# Substitutions in a minibinder against ribosomal protein uS17

The target was the bacterial small ribosomal subunit protein uS17.

Target sequence: MRRRKTGKVTSDKPDKTVVVRITNYTKHPLYKKYIRKRTSVYAHDEKNEYKPGDKVLIEETRPLSKLKRWRVIRRVK

Starting binder sequence: DELEERVLSLYNYFEGEPAEDLINMLLNLLESEEKRGIVVRVIEIVKKYAGKKFSKKEQKEKFKEFVKAVREEGAPEDMAEVLAELMIDVLNQ

Co-folded model of the target and the binder:
């Protein structure tokens, strides 16, 4: 199953690409406790339709480039 | 996926970082079939209490209640505590 996340678009400067800030919860291997981490990912935006501030649902995909491994599905709210 | 849409619909009730944090935790749990019961229970709880304000004393009691509820669905203690904290955070808006 491909992972899905929600996050906020922080940049649309790359063509057909948005930068999305997301939150991940991962279990720390040493402490065995969940840790909140915020990271940014590149997501594909074929129509250049998403703008900074938009909240979006993104889906993990096959690499579209070296750094782009996500695509935008739609706005969420 | 119908359950995924139910998770995303929580944006109709809650907003900001607390909502994003809870929703992303729930989306992560949906990667595992055996954890879908936990997701359903969390959705039920936050919709039940949406719009209700808790005193500081009530929040402590609800935290314990929420930990117990998600543990009944099979959540490990550390996961249950994170979920309970996230639930309190969204309800405290």
């Amino acid at each position: 199953m491909r992972r899905r996340k929600t996050g906020k678009v922080t940049s649309d400067k790359p063509d057909k690409t948005v930068v999305v800030r997301i939150t991940n919860y991962t279990k720390h291997p040493l402490y065995k406790k969940y840790i909140r981490k915020r990271t940014s990912v590149y997501a594909h935006d074929e129509k250049n339709e998403y703008k900074p501030g938009d909240k979006v649902l993104i889906e993990e995909t096959r690499p579209l480039s070296k750094l782009k491994r996500w695509r935008v599905i739609r706005r969420v709210k | 996926d119908e359950l995924e849409e139910r998770v995303l619909s929580l944006y109709n009730y809650f907003e900001g970082e607390p909502a994003e944090d809870l929703i992303n935790m729930l989306l992560n749990l949906l990667e595992s079939e055996e954890k879908r019961g936990i997701v359903v229970r969390v959705i039920e709880i936050v919709k039940k209490y949406a719009g209700k304000k808790f005193s500081k004393k009530e929040q402590k009691e609800k935290f314990k209640e929420f930990v117990k509820a998600v543990r009944e669905e099979g959540a490990p203690e550390d996961m249950a505590e994170v979920l309970a904290e996230l639930m309190i955070d969204v309800l405290n808006q």

Every structure and outcome here was predicted by computer, and none was measured in an experiment.

## Mutant 1: Y11→M

For Y11→M, the predicted call was worse binding than the starting design. In binder helix 1, Y11 had hydrogen-bonded to target T6 and rested against T6, V76 and K77. The mutant could not be placed reliably on the target. Methionine lacks both the ring and the hydroxyl, and either loss may have mattered.

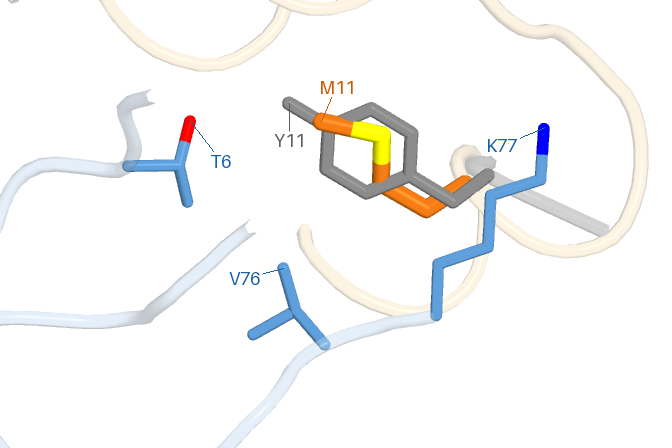
Y11→M beside target T6, V76 and K77, with the old side chain gray, the new one orange and target residues blue. These views use one predicted model apiece and draw its polar contacts as dashes; the discussion ignores those that don't recur across predictions.

## Mutant 2: N24→V

N24→V likely made a far poorer binder than the running best, still the starting design. In binder helix 2, N24 had hydrogen-bonded to target T6, including its backbone. Valine's side chain cannot form such bonds, which may explain why no dependable arrangement of the complex emerged.

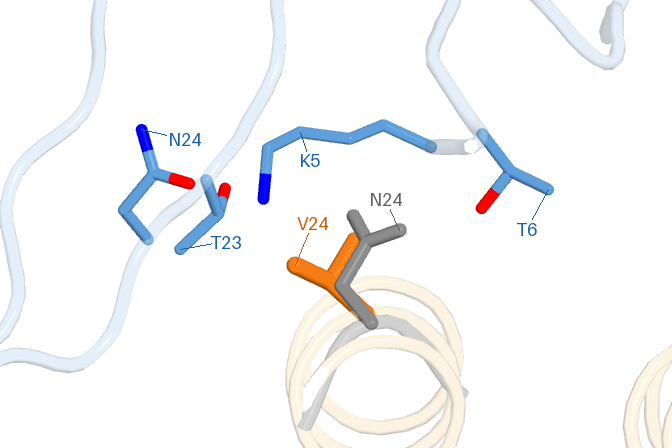
N24→V beside target K5, T6, T23 and N24.

## Mutant 3: D21→A

Under D21→A, predicted binding was better, and this became the running best. In binder helix 2, D21 had formed salt bridges with target R36 and R38 and a hydrogen bond with T23. Alanine kept only the contact with target Y25, but binder E17 and E20 gained hydrogen bonds to target T23. Removing one of several clustered acids perhaps let the others settle more favorably.

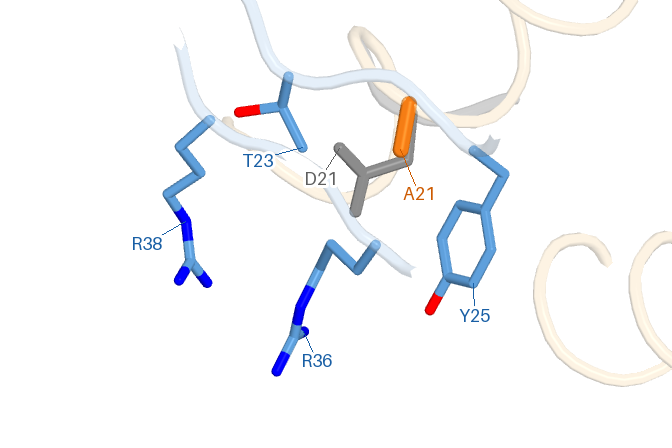
D21→A beside target T23, Y25, R36 and R38.

## Mutant 4: P18→D/V82→A

Relative to the running best, P18→D/V82→A strengthened the predicted association, and both substitutions were carried forward. In binder helix 2, aspartate reached target R36, where proline had made no lasting contact. In helix 5, the smaller alanine still touched target Y25 and Y34. Binder E85 also gained a hydrogen bond to target Y25, and binder D89 a salt bridge to target R36. Neither substitution could be credited alone.

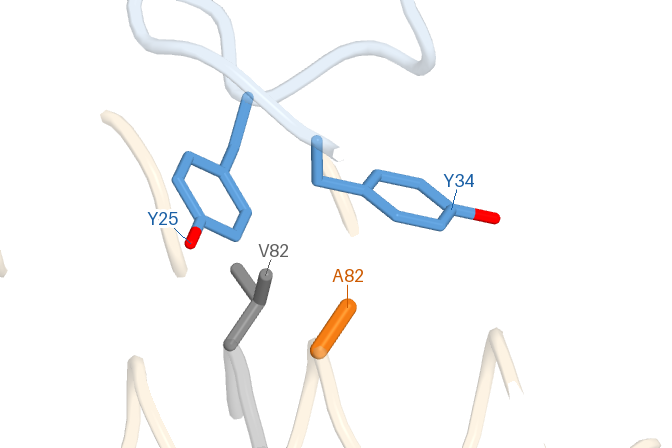
V82→A beside target Y25 and Y34.

## Mutant 5: E17→N/E31→Y

When E17→N/E31→Y was modeled, the complex was about as stable as the running best, and the pair was not kept. Binder position 17 lost its salt bridge to target R38, while the new tyrosine hydrogen-bonded to the backbone of target R2, R3 and R4. Loss and gain along helix 2 may have canceled.

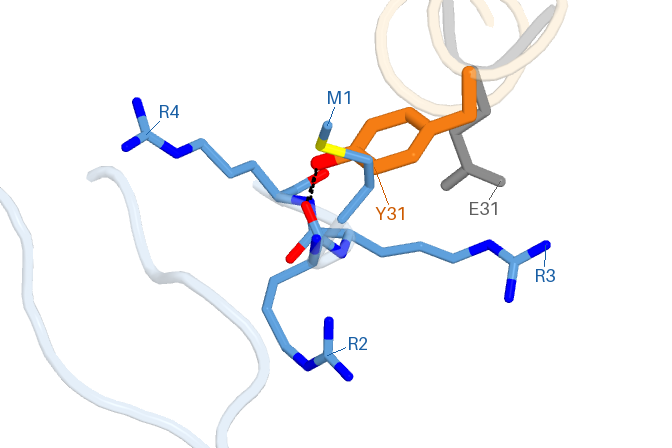
E31→Y beside target M1, R2, R3 and R4.

## Mutant 6: N12→Q

With N12→Q applied, binding was expected to persist roughly unchanged, so the running best stood. In binder helix 1, asparagine had only grazed target K77, and the longer glutamine found no regular partner.

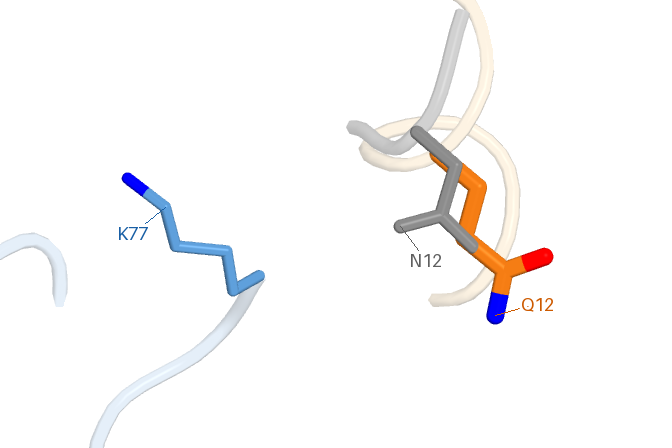
N12→Q beside target K77.

## Mutant 7: L27→Q/D78→L

For L27→Q/D78→L, the predicted call was far worse. In binder helix 2, L27 had leaned on target K5, which glutamine merely brushed. In helix 5, replacing D78 traded a salt bridge with target K27 for packing against K27, K32, K33 and Y34. Lysine offers both a hydrocarbon stem and a charged tip, and this pair apparently gave up one contact of each kind.

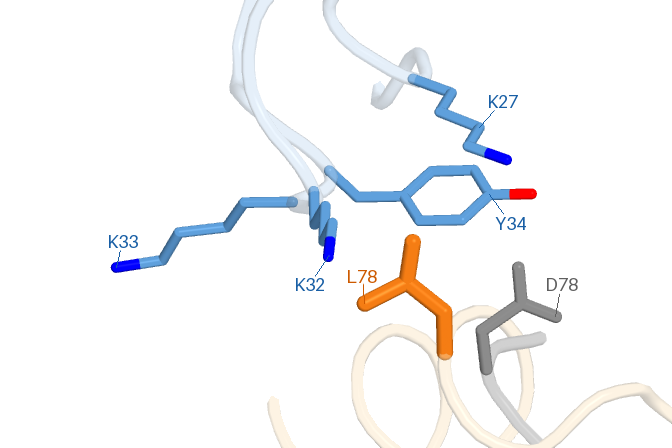
D78→L beside target K27, K32, K33 and Y34.

## Mutant 8: E85→I

E85→I likely gave a poorer binder than the running best. The glutamate in binder helix 5 had hydrogen-bonded to target Y25, whereas isoleucine scarcely reached it. The tyrosine hydroxyl seemed to favor a polar partner.

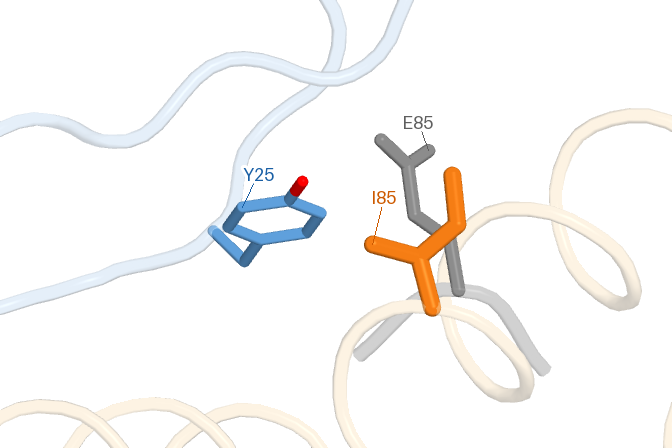
E85→I beside target Y25.

## Mutant 9: N24→T/D78→E

Under N24→T/D78→E, computed binding was far worse. Binder N24 had hydrogen-bonded to the backbone of target T6 and T23, but threonine only rested against the target's own N24. Binder E20 also lost its hold on target T23. Because the new glutamate preserved the salt bridge to target K27, the threonine was the likelier cause, though it was not tested alone.

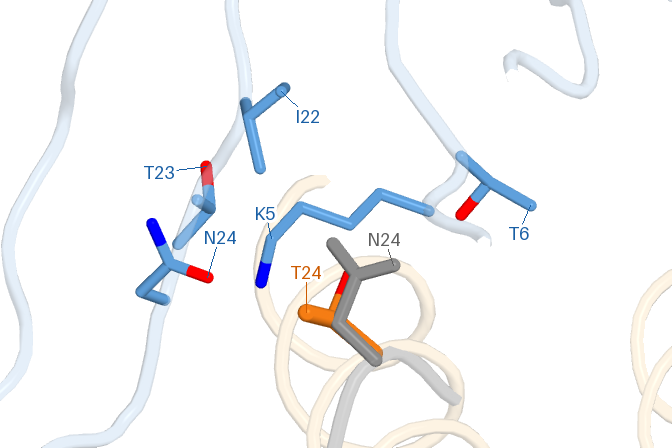
N24→T beside target K5, T6, I22, T23 and N24.

## Mutant 10: N12→D

Relative to the running best, N12→D did not appreciably alter the predicted association and was left behind. Like asparagine, aspartate only skimmed target K77. An opposite charge nearby was not enough to produce a salt bridge.

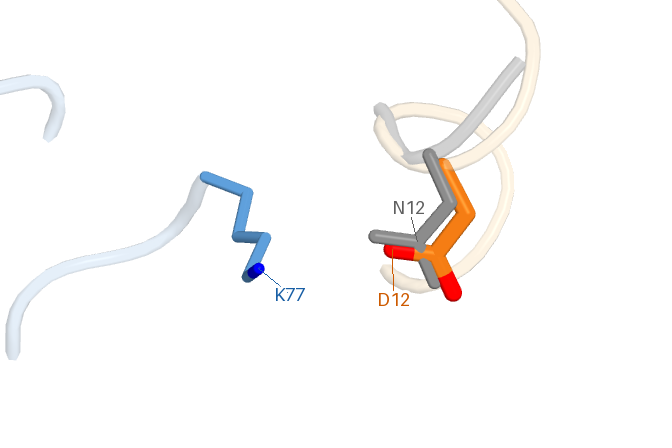
N12→D beside target K77.

## Mutant 11: E17→Y/D89→Y

When E17→Y/D89→Y was modeled, the complex was destabilized. Binder E17 and D89 had formed salt bridges with target R38 and R36, respectively. The first tyrosine lay against target T23, R36 and R38, and the second made no consistent contact. Aromatic packing apparently could not make up for removing both charges.

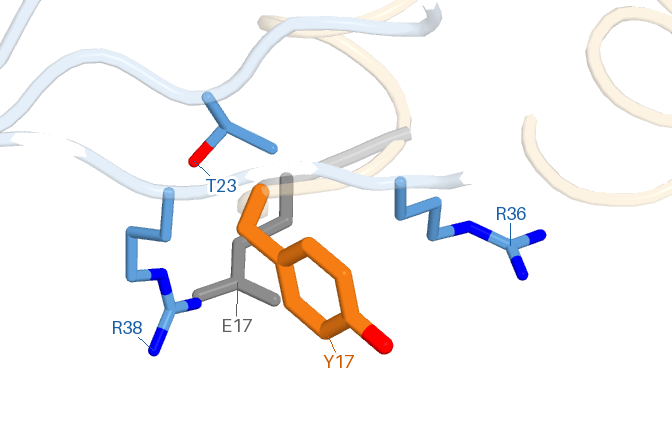
E17→Y beside target T23, R36 and R38.

## Mutant 12: E77→K/D89→N

With E77→K/D89→N applied, binding was expected to stay about the same, and the pair was not adopted. In binder helix 5, position 77 had no stable target contact with either charge. Position 89 lost its salt bridge to target R36, but binder E17 formed one there, perhaps compensating.

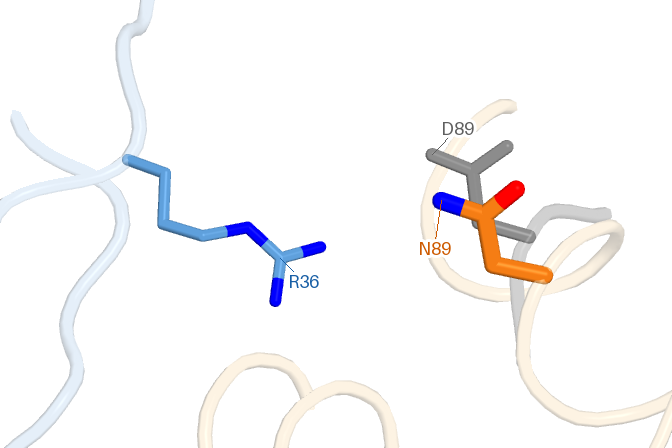
D89→N beside target R36.

## Mutant 13: E85→M

For E85→M, the predicted call was worse. The hydrogen bond to target Y25 disappeared, and methionine made no lasting contact in its place. A flexible nonpolar side chain thus fared like the branched isoleucine, supporting the inference that the hydrogen bond mattered.

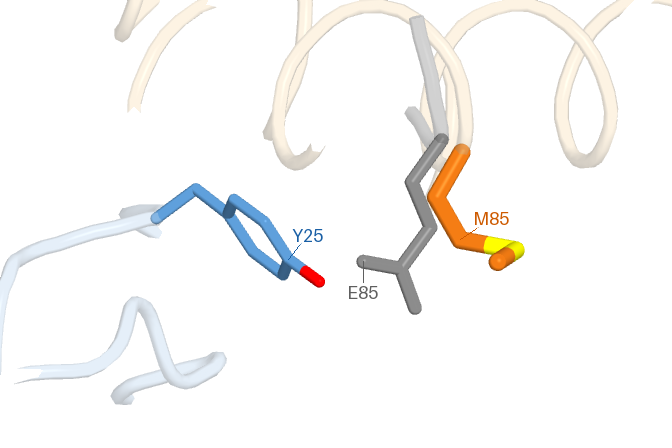
E85→M beside target Y25.

## Mutant 14: N24→Y/L86→E

N24→Y/L86→E likely made a much poorer binder than the running best. Binder N24 had linked the backbones of target T6 and T23, while L86 in binder helix 5 had touched target Y25. Excess bulk at the first site or charge at the second could have been responsible, but the modeled complex was too uncertain to show new contacts.

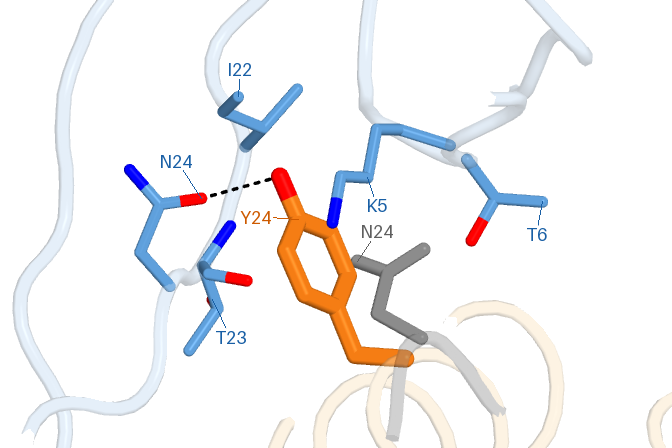
N24→Y beside target K5, T6, I22, T23 and N24.

## Mutant 15: L27→E/E85→M

Under L27→E/E85→M, predicted binding was far worse. Binder position 27 lost its packing against target K5 and only brushed R4, forming no salt bridge. Methionine again forfeited the hydrogen bond to target Y25. Since E85→M alone had cost less, replacing the leucine probably added to the damage.

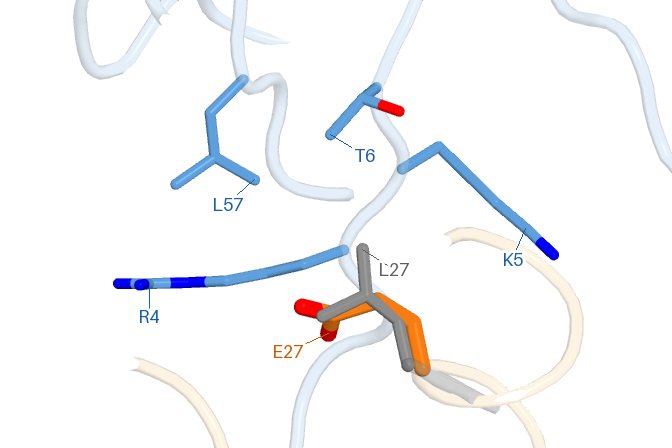
L27→E beside target R4, K5, T6 and L57.

## Mutant 16: E20→V/D89→N

Relative to the running best, E20→V/D89→N strengthened the computed association, and both were carried forward. In binder helix 2, valine exchanged glutamate's hydrogen bonds to target T23 for packing across T6 and T23. Binder A21 and I23 also settled against these threonines, whose methyl groups suit nonpolar neighbors. D89→N again removed a salt bridge to target R36, so valine seemed the likelier contributor, though it was not isolated.

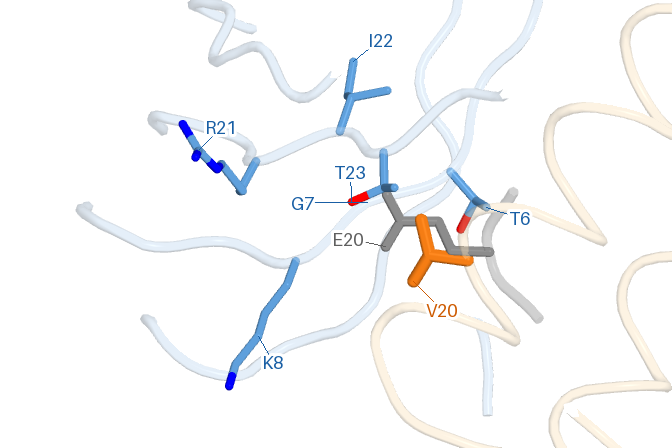
E20→V beside target T6, G7, K8, R21, I22 and T23.

## Mutant 17: L8→I/D18→K

When L8→I/D18→K was modeled, the complex was greatly destabilized. In binder helix 1, isoleucine kept leucine's contacts with target L57 and V76. Lysine lost aspartate's salt bridge to target R36, and the recently gained packing by binder V20, A21 and I23 vanished. Repulsion between lysine and arginine was a plausible cause, although the isoleucine could also have contributed.

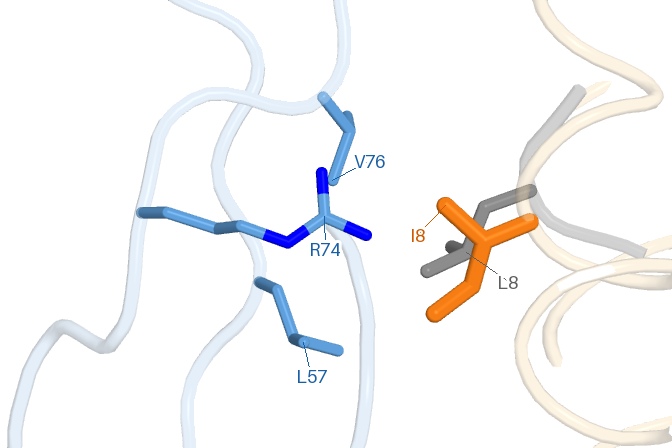
L8→I beside target L57, R74 and V76.

## Mutant 18: V20→I

With V20→I applied, binding was expected to strengthen, and the mutant became the running best. Isoleucine retained valine's contacts with target T6 and T23 and also reached G7. Its extra carbon probably filled space beside that glycine, which has no side chain. Binder Y11 also gained a backbone hydrogen bond to target K77.

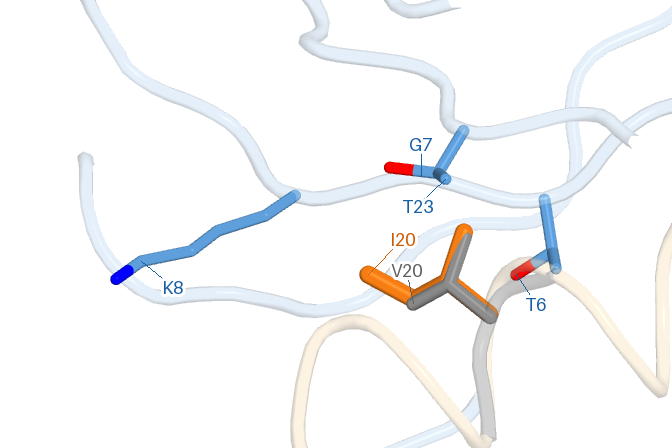
V20→I beside target T6, G7, K8 and T23.

## Mutant 19: M79→K/A82→M

For M79→K/A82→M, the predicted call was no real difference, so the running best stood. In binder helix 5, lysine lost methionine's contact with target Y34, while position 82 still touched target Y25 and Y34. Binder N89 gained a hydrogen bond to target Y25 as binder D78 lost its salt bridge to target K27, possibly an even trade.

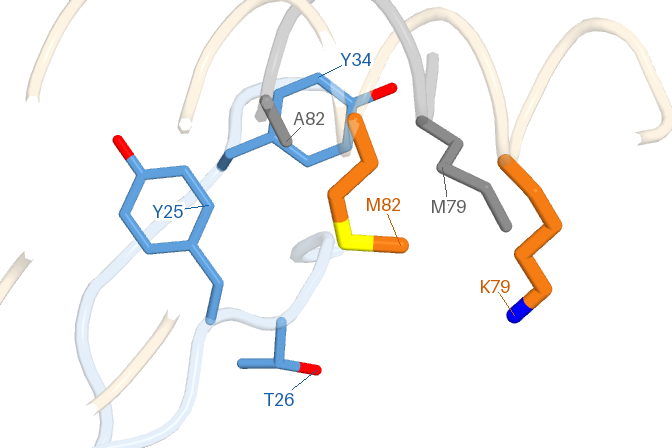
M79→K/A82→M beside target Y25, T26 and Y34.

## The final design

The overall best was mutant 18, carrying P18→D/E20→I/D21→A/V82→A/D89→N. It was predicted to bind far better than the starting design, with a confidently modeled interface.

Final binder sequence: DELEERVLSLYNYFEGEDAIALINMLLNLLESEEKRGIVVRVIEIVKKYAGKKFSKKEQKEKFKEFVKAVREEGAPEDMAEALAELMINVLNQ

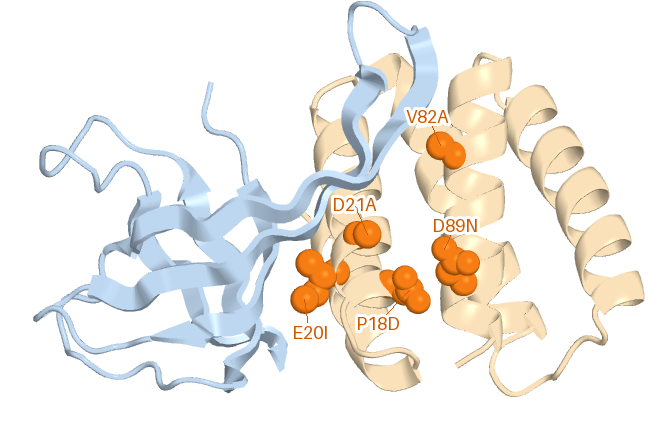
The whole final complex, with the target pale blue, the binder pale orange and side chains that differ from the start as orange spheres.

## What this target wants from a binder

The predictions favored a helix 2 that fitted closely against the target's strands. At binder position 24 they favored asparagine, bonded to the backbone of target T6 and T23; every mutant replacing it fared far worse. Around it they favored nonpolar side chains: isoleucine at 20 against target T6, G7 and T23, alanine at 21, and leucine at 27 against target K5.

On the flanks, the favored binder placed Y11 against target T6, V76 and K77, and L8 against target L57 and V76. Binder M79, A82 and L86 covered target Y25 and Y34, with binder E85 supplying a hydrogen bond to the former.

Acids suited this basic target at particular sites: binder E17, D18 and D78 paired with target R38, R36 and K27, and the untested binder E4 and E5 with target R4 and R74. Yet improved designs shed the acids at binder positions 20, 21 and 89, and adding one at 12 made little difference. The predictions argued against replacing binder N24 or Y11, making position 27 polar or making 85 nonpolar. Less certainly, they also disfavored a positive charge at binder position 18.